Client: A loop phenylalanine stands out at this site on the target, an FtsK gamma domain-containing protein from Micrococcaceae.

The target sequence is: MLSDEDRDLLLQATELVVTTQFGSTPMLQRKLDLSYAQAERIMQVLESHQVVGSAQEPRPREVMVSVDRLASVLDRLKGEGGAP

The starting minibinder, 93 residues long, is: SPFLEGLPLPGETEEETIERIKKLTKEWFETLSKIAKPEEVVEVLDQNVKRIIRKNGGNLSPAQKVLVRLLREDIQKIVKKDKAAAAMWKALQ

This is the structural model for those sequences.
């Protein structure tokens, strides 16, 4: 499961992707100071939560959550890290 | 989202939909421009133009035509002033 640091990165990535409607691994790398591998792992987690669509390299992933749903998706992601 | 699909909210007239789309598109463009590089903004705007056209089989409502026009205008504003954005736009053609 994700560490607290990885969960914080996931939430930041969610906010960036949803507010911009731009599912870009390079954008996440730059804004969050991540390797490509780290940013791509985060995007795969977002895909599993239906925040983004599948990889379409070199094109950005489709963003599946509208801006007005950002708060609810963040709340959902915060809750999933705590399950025993 | 209804605005990025160019769709009315329940009870909206066509004019009300167009006005809402104009406002939300401007607000979104401002947010996107603060976070993304100019060439990335061009890519996002183009992606949305293509998606709207594809999902509607090229048969756009008046509000969808306004949305597409606004996105294309925003692309050209960036392309005129930024070399990386112009290169991205050329690559997307």
């Amino acid at each position: 499961m994700l560490s607290d640091e990885d969960r914080d990165l996931l939430l930041q990535a969610t906010e960036l992707v949803v507010t911009t409607q731009f599912g870009s691994t390079p954008m996440l790398q730059r804004k969050l100071d991540l390797s490509y591998a780290q940013a791509e792992r985060i995007m795969q987690v977002l895909e599993s939560h239906q925040v983004v669509g599948s990889a379409q390299e070199p094109r950005p992933r489709e963003v599946m959550v509208s801006v007005d749903r950002l708060a609810s998706v963040l709340d959902r992601l915060k809750g999933e890290g705590g399950a025993p | 989202s209804p605005f990025l699909e160019g769709l009315p909210l329940p009870g909206e007239t066509e004019e009300e939909t167009i006005e809402r789309i104009k406002k939300l598109t401007k607000e979104w463009f401002e947010t996107l421009s603060k976070i993304a590089k100019p060439e990335e903004v061009v890519e996002v705007l183009d992606q949305n133009v293509k998606r709207i056209i594809r999902k509607n089989g090229g048969n756009l409502s008046p509000a969808q035509k306004v949305l597409v026009r606004l996105l294309r205008e925003d692309i050209q504003k960036i392309v005129k002033k930024d070399k990386a954005a112009a290169a991205m736009w050329k690559a997307l053609q």

Consultant: The binder's second helix meets that phenylalanine, while its first helix lies against a nearby threonine. All structures and outcomes here are computed predictions, not measurements.

Client: Binder residues Leu24 and Ser33, in the first helix, have no steady target contact. Does Leu24Ala/Ser33Leu help or hurt?

Consultant: It hurts predicted binding badly, leaving no reliable pose. Contacts don't explain this, though the binder's own fold may suffer.

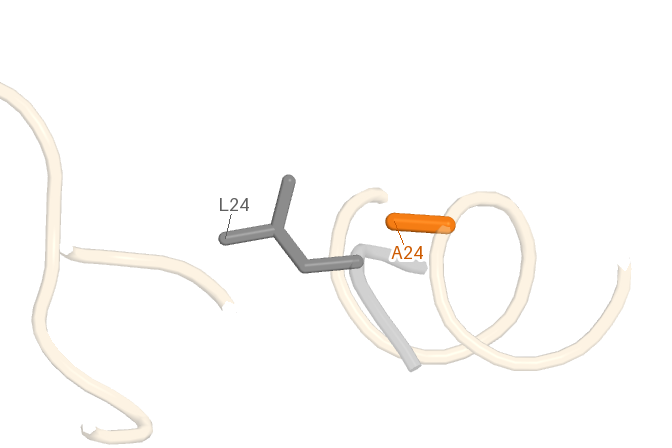
Leu24Ala, with the old side chain gray and the new one orange; target residues, blue in close-ups, are too distant to appear. Throughout, dashed lines are the polar contacts of just the one model drawn; some don't hold up in repeat predictions, and the text doesn't count them.

Client: In that helix, Leu32 touches target Thr20, and Ile35 touches target Leu16, Thr20 and Lys31. Is Leu32Tyr/Ile35Val bad news for binding?

Consultant: Yes, predicted binding suffers greatly, and no convincing complex forms. Tyrosine may crowd the site or valine may fall short of it.

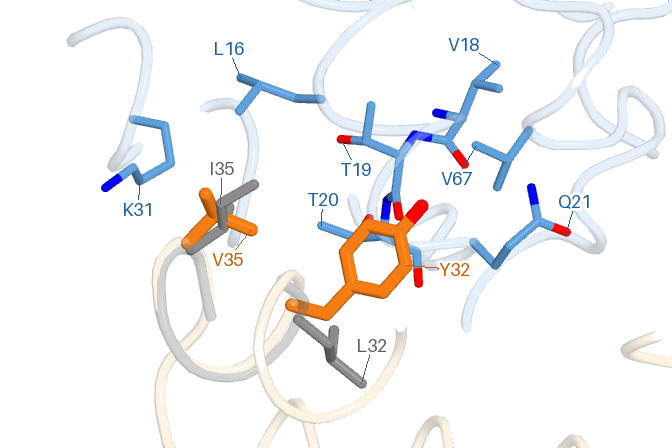
Leu32Tyr/Ile35Val laid onto the earlier pose, near target Leu16, Thr20 and Lys31.

Client: Binder Ala36, in a loop, makes no lasting contact. Where does Ala36Leu land relative to the running best?

Consultant: Far above it in the predictions, so it becomes the running best. Leu36 reaches target Thr20, Phe22 and Met27, probably filling a largely nonpolar patch that alanine leaves open. That apparently outweighs losing the hydrogen bond from binder Trp28 to the backbone of target Thr20.

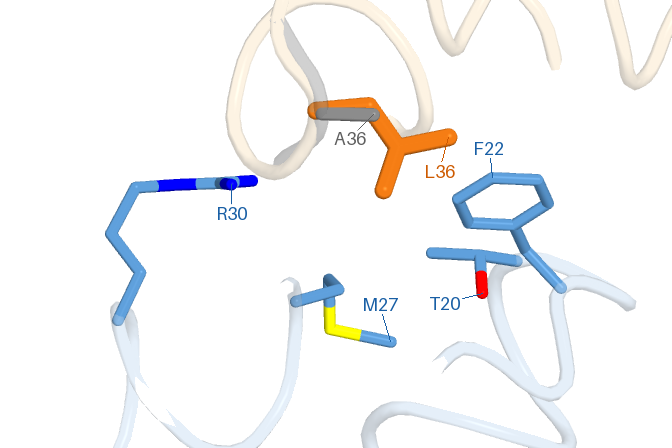
Ala36Leu with target Thr20, Phe22, Met27 and Arg30.

Client: Gln47, in the binder's second helix, now only grazes target Gln21. What does Gln47Tyr do to affinity?

Consultant: Nothing meaningful; predicted affinity holds steady, so Gln47 stays. Tyrosine lies against target Phe22 and Pro60, but the pose moves and binder Leu36 loses target Phe22. Gains and losses may cancel.

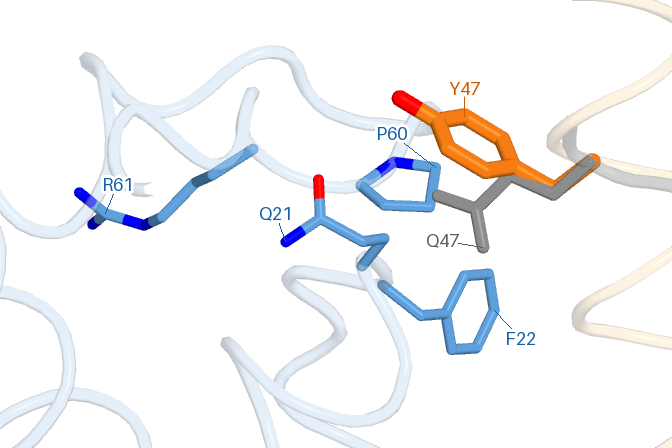
Gln47Tyr with target Gln21, Phe22, Pro60 and Arg61, the old binder laid onto the new pose.

Client: Binder Gly57 sits in a loop with no steady partner on the target. Does Gly57Asn improve recognition?

Consultant: No, modelled recognition is unaffected, and glycine stays. Asparagine finds no partner either.

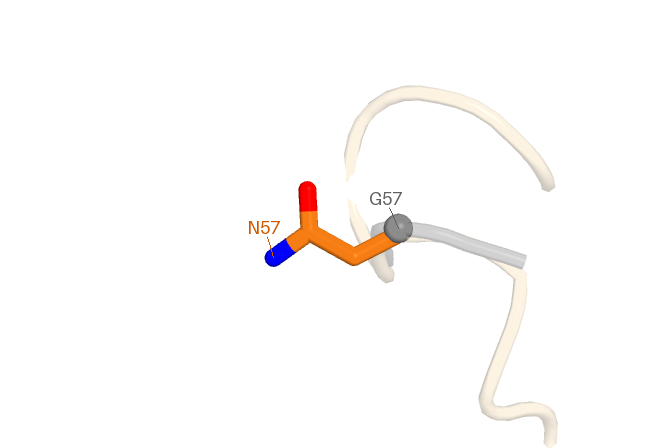
Gly57Asn, with no target residue close enough to draw.

Client: Pro2, in the binder's opening loop, brushes target Asp68. Does Pro2Asn help or hurt?

Consultant: Neither, by prediction, so it isn't kept. Asparagine rests against target Ser66, perhaps just trading one marginal contact for another.

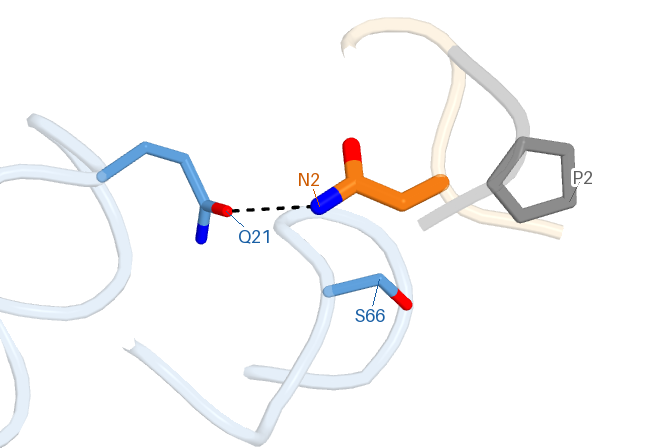
Pro2Asn with target Gln21 and Ser66, the old binder laid onto the new pose.

Client: Asn48, in the binder's second helix, has no stable target contact. Is Asn48Gln bad news?

Consultant: No, it's neutral news for predicted binding, and Asn48 stays. The longer amide still doesn't engage the target.

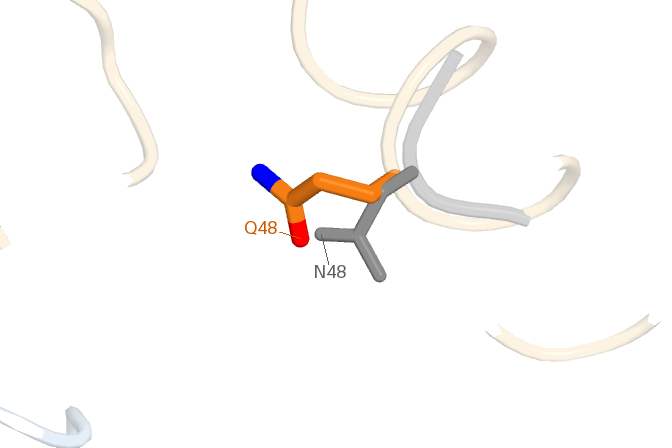
Asn48Gln, with no target residue within drawing range.

Client: Lys83, in the binder's fourth helix, also lacks a target partner. Where does Lys83Pro land?

Consultant: On par with the running best in the predictions, and it isn't adopted. Proline makes no contact either. It can disrupt helices, but any disturbance here seems to spare the interface.

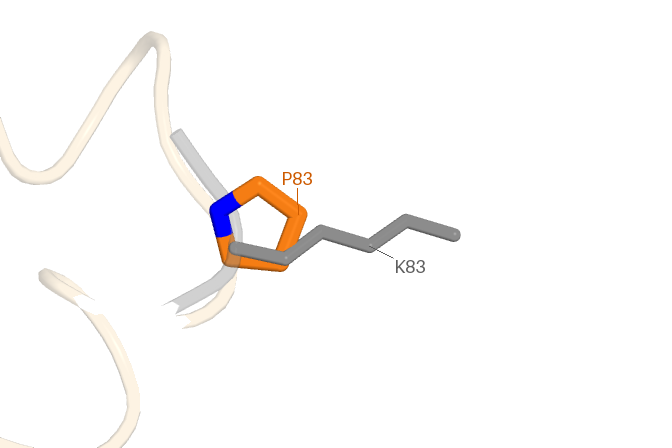
Lys83Pro, with no target residue nearby.

Client: Binder Trp28, in the first helix, now hydrogen-bonds to the backbone of target Thr19 and leans on target Gln21. Binder Leu36 touches target Thr20, Phe22 and Met27. What does Trp28Ser/Leu36His do to affinity?

Consultant: It lowers expected affinity sharply, with no dependable pose. Serine removes a broad ring and histidine brings polarity to a greasy patch, so either could be responsible.

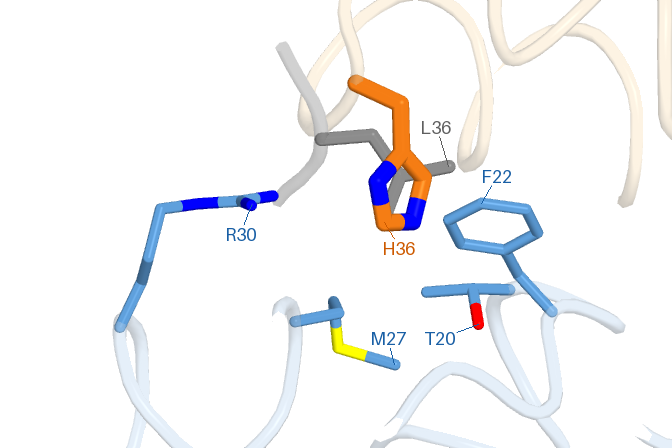
Leu36His with target Thr20, Phe22, Met27 and Arg30.

Client: Leu4, in the binder's opening loop, skims target Gln21 and Val67. Glu40, in its second helix, touches target Phe22 and forms a salt bridge with target Arg30. Does Leu4Phe/Glu40Tyr improve recognition?

Consultant: No, predicted recognition is far worse. Phe4 settles against target Gln21 and Val67, and Tyr40 against target Met27 and Arg30. The binder shifts, and its Ile35 and Leu36 both lose target Thr20. Removing Glu40's salt bridge may contribute, even though binder Glu43 forms a replacement.

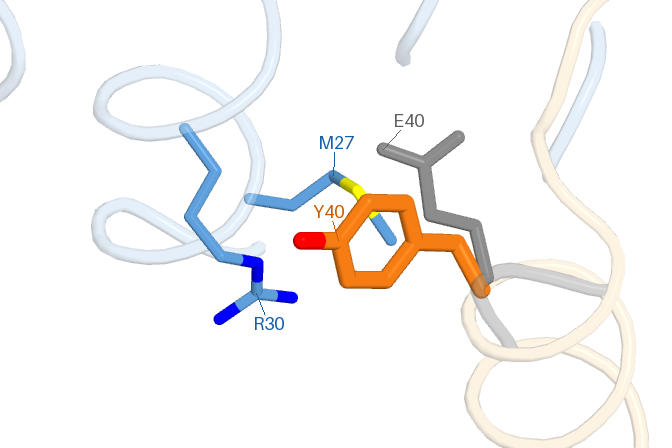
Glu40Tyr with target Met27 and Arg30, the old binder laid onto the new pose.

Client: Binder Glu43, also in the second helix, lies against target Phe22 and Pro60. Does Glu43Val help or hurt?

Consultant: Neither, as computed, so the running best stands. Valine keeps the contact with target Phe22, suggesting this position doesn't need a charge.

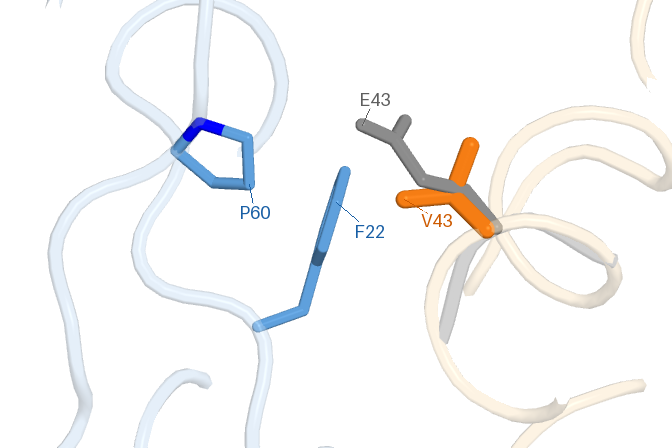
Glu43Val with target Phe22 and Pro60.

Client: In that helix, Glu40 and Val44 both touch target Phe22, and Glu40 pairs with target Arg30. Is Glu40Val/Val44Asn bad news?

Consultant: Yes, predicted binding suffers heavily, and no credible pose emerges. The lost charge pair and a polar amide beside the aromatic ring are both plausible causes.

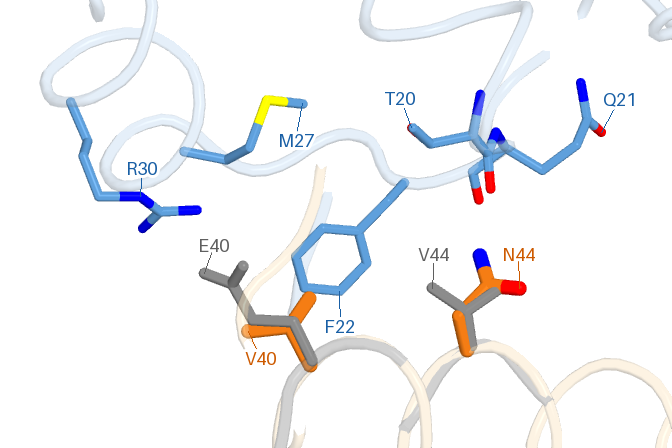
Glu40Val/Val44Asn laid onto the earlier pose, near target Phe22, Met27 and Arg30.

Client: Neither Gly6, in a binder loop, nor Asp74, in its third helix, holds a target contact. Where does Gly6Ala/Asp74Asn land?

Consultant: Level with the running best, by prediction, and neither is kept. The new residues don't engage the target, and an added contact between binder Val44 and target Gln21 brings no evident benefit.

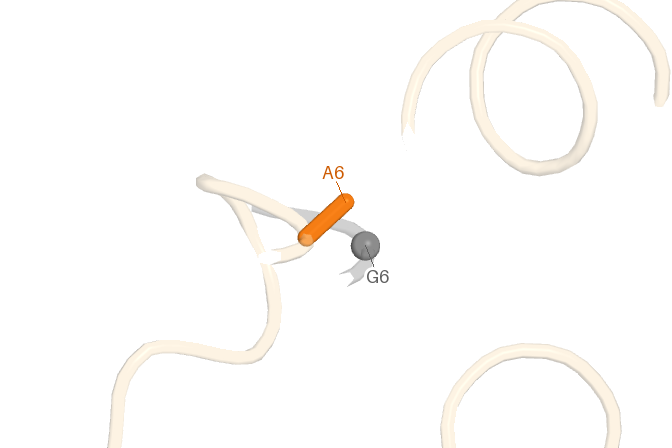
Gly6Ala, with no target residue near enough to show.

Client: Ser1, at the binder's tip, lightly touches target Ser66 and Asp68, while Leu36 covers target Thr20, Phe22 and Met27. What does Ser1Glu/Leu36Asn do to affinity?

Consultant: It lowers predicted affinity steeply, leaving the pose unresolved. Asparagine probably suits the nonpolar patch poorly, echoing the histidine variant, but glutamate might also repel target Asp68.

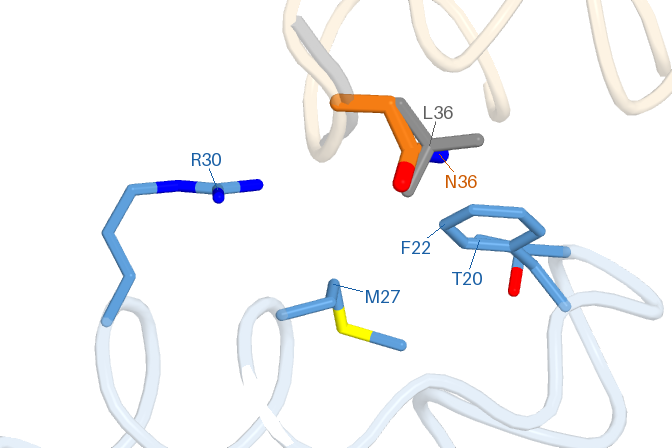
Leu36Asn laid onto the earlier pose, with target Thr20, Phe22, Met27 and Arg30.

Client: Binder Glu40 meets target Phe22 and Arg30. Does Glu40Gly, on its own, improve recognition?

Consultant: No, modelled recognition worsens greatly. Glycine holds no contact, the binder moves, and its Leu36 loses target Phe22. This isolates position 40. The missing salt bridge fits all three replacements there, though glycine may also loosen the helix.

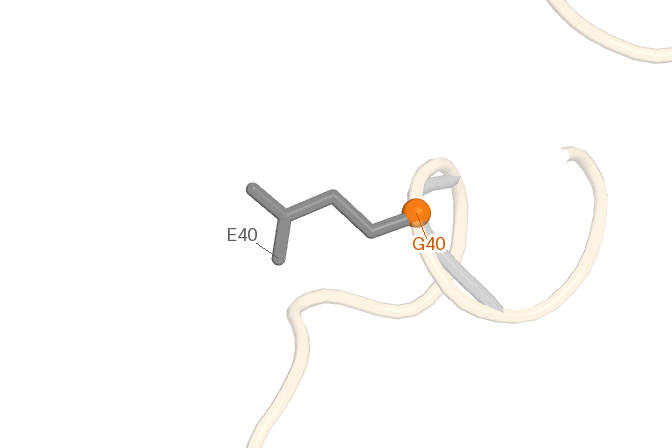
Glu40Gly, the old binder laid onto the new pose, with no target residue close enough to draw.

Client: Binder Pro2 brushes target Asp68, and binder Glu43 rests on target Phe22 and Pro60. Does Pro2Tyr/Glu43Ile help or hurt?

Consultant: It helps predicted binding, and both join Leu36 in the running best. The backbone of Tyr2 hydrogen-bonds to target Asp68, while Ile43 sits against target Phe22. Replacing proline frees a backbone NH, and isoleucine offers a nonpolar surface. Yet Pro2Asn and Glu43Val offer similar things and are each neutral, so the particular side chains or their combination may matter. Neither substitution can take the credit alone.

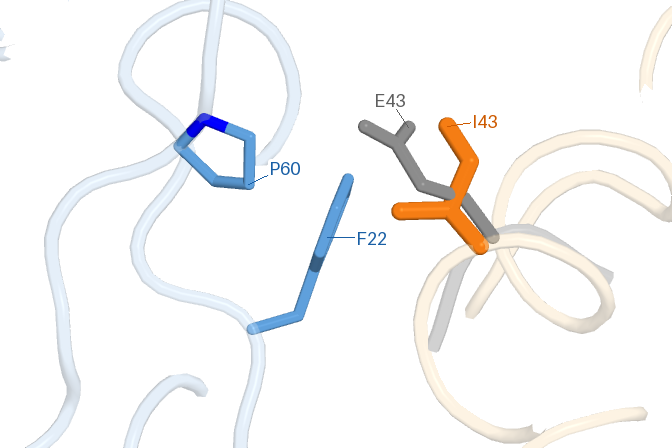
Glu43Ile with target Phe22 and Pro60.

Client: Leu32, in the binder's first helix, touches target Thr20. Is Leu32Asn bad news?

Consultant: Yes, predicted binding suffers severely. Asparagine still touches target Thr20, but binder Ser1 and Tyr2 lose their hydrogen bonds to target Asp68, and binder Leu4 leaves target Gln21. Leucine's shape and nonpolar character may help seat this region, which would also fit the variant with tyrosine here.

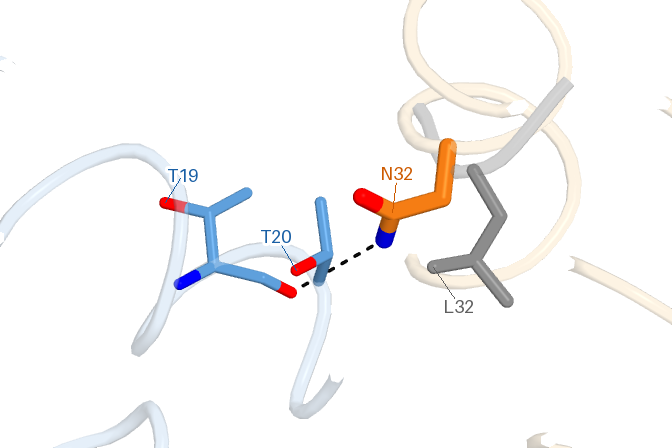
Leu32Asn with target Thr19 and Thr20.

Client: Which design comes out best overall?

Consultant: The one carrying Pro2Tyr/Ala36Leu/Glu43Ile, which has a confidently modelled interface and is predicted to bind far better than the start.

Its sequence is: SYFLEGLPLPGETEEETIERIKKLTKEWFETLSKILKPEEVVIVLDQNVKRIIRKNGGNLSPAQKVLVRLLREDIQKIVKKDKAAAAMWKALQ

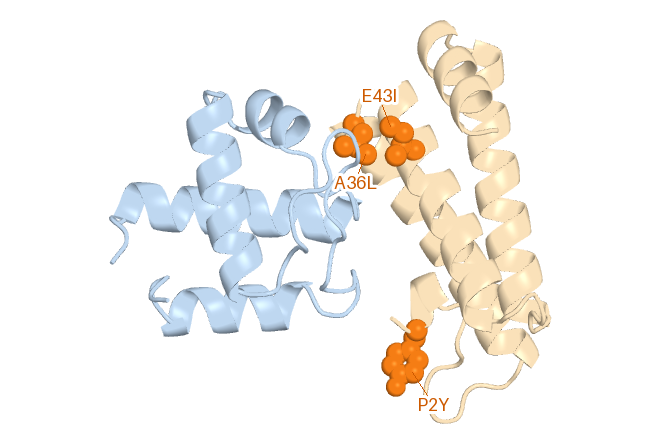
The final complex, with the target pale blue, the binder pale orange and the side chains of Pro2Tyr/Ala36Leu/Glu43Ile as orange spheres.

Client: So what does this target want from a binder?

Consultant: The predictions favor leucine at binder position 36 against target Thr20, Phe22 and Met27, leucine at 32 against target Thr20, and glutamate at 40 paired with target Arg30. Single substitutions support all three.

On weaker evidence from paired substitutions, they favor keeping binder Trp28 for its ring and hydrogen bond, Ile35 and Val44 for nonpolar packing, and Tyr2 together with Ile43. They argue against small or polar residues at binder position 36, asparagine at 32, and removing the charge at 40. They also caution against changing binder Leu24 and Ser33 together, even though neither steadily touches the target.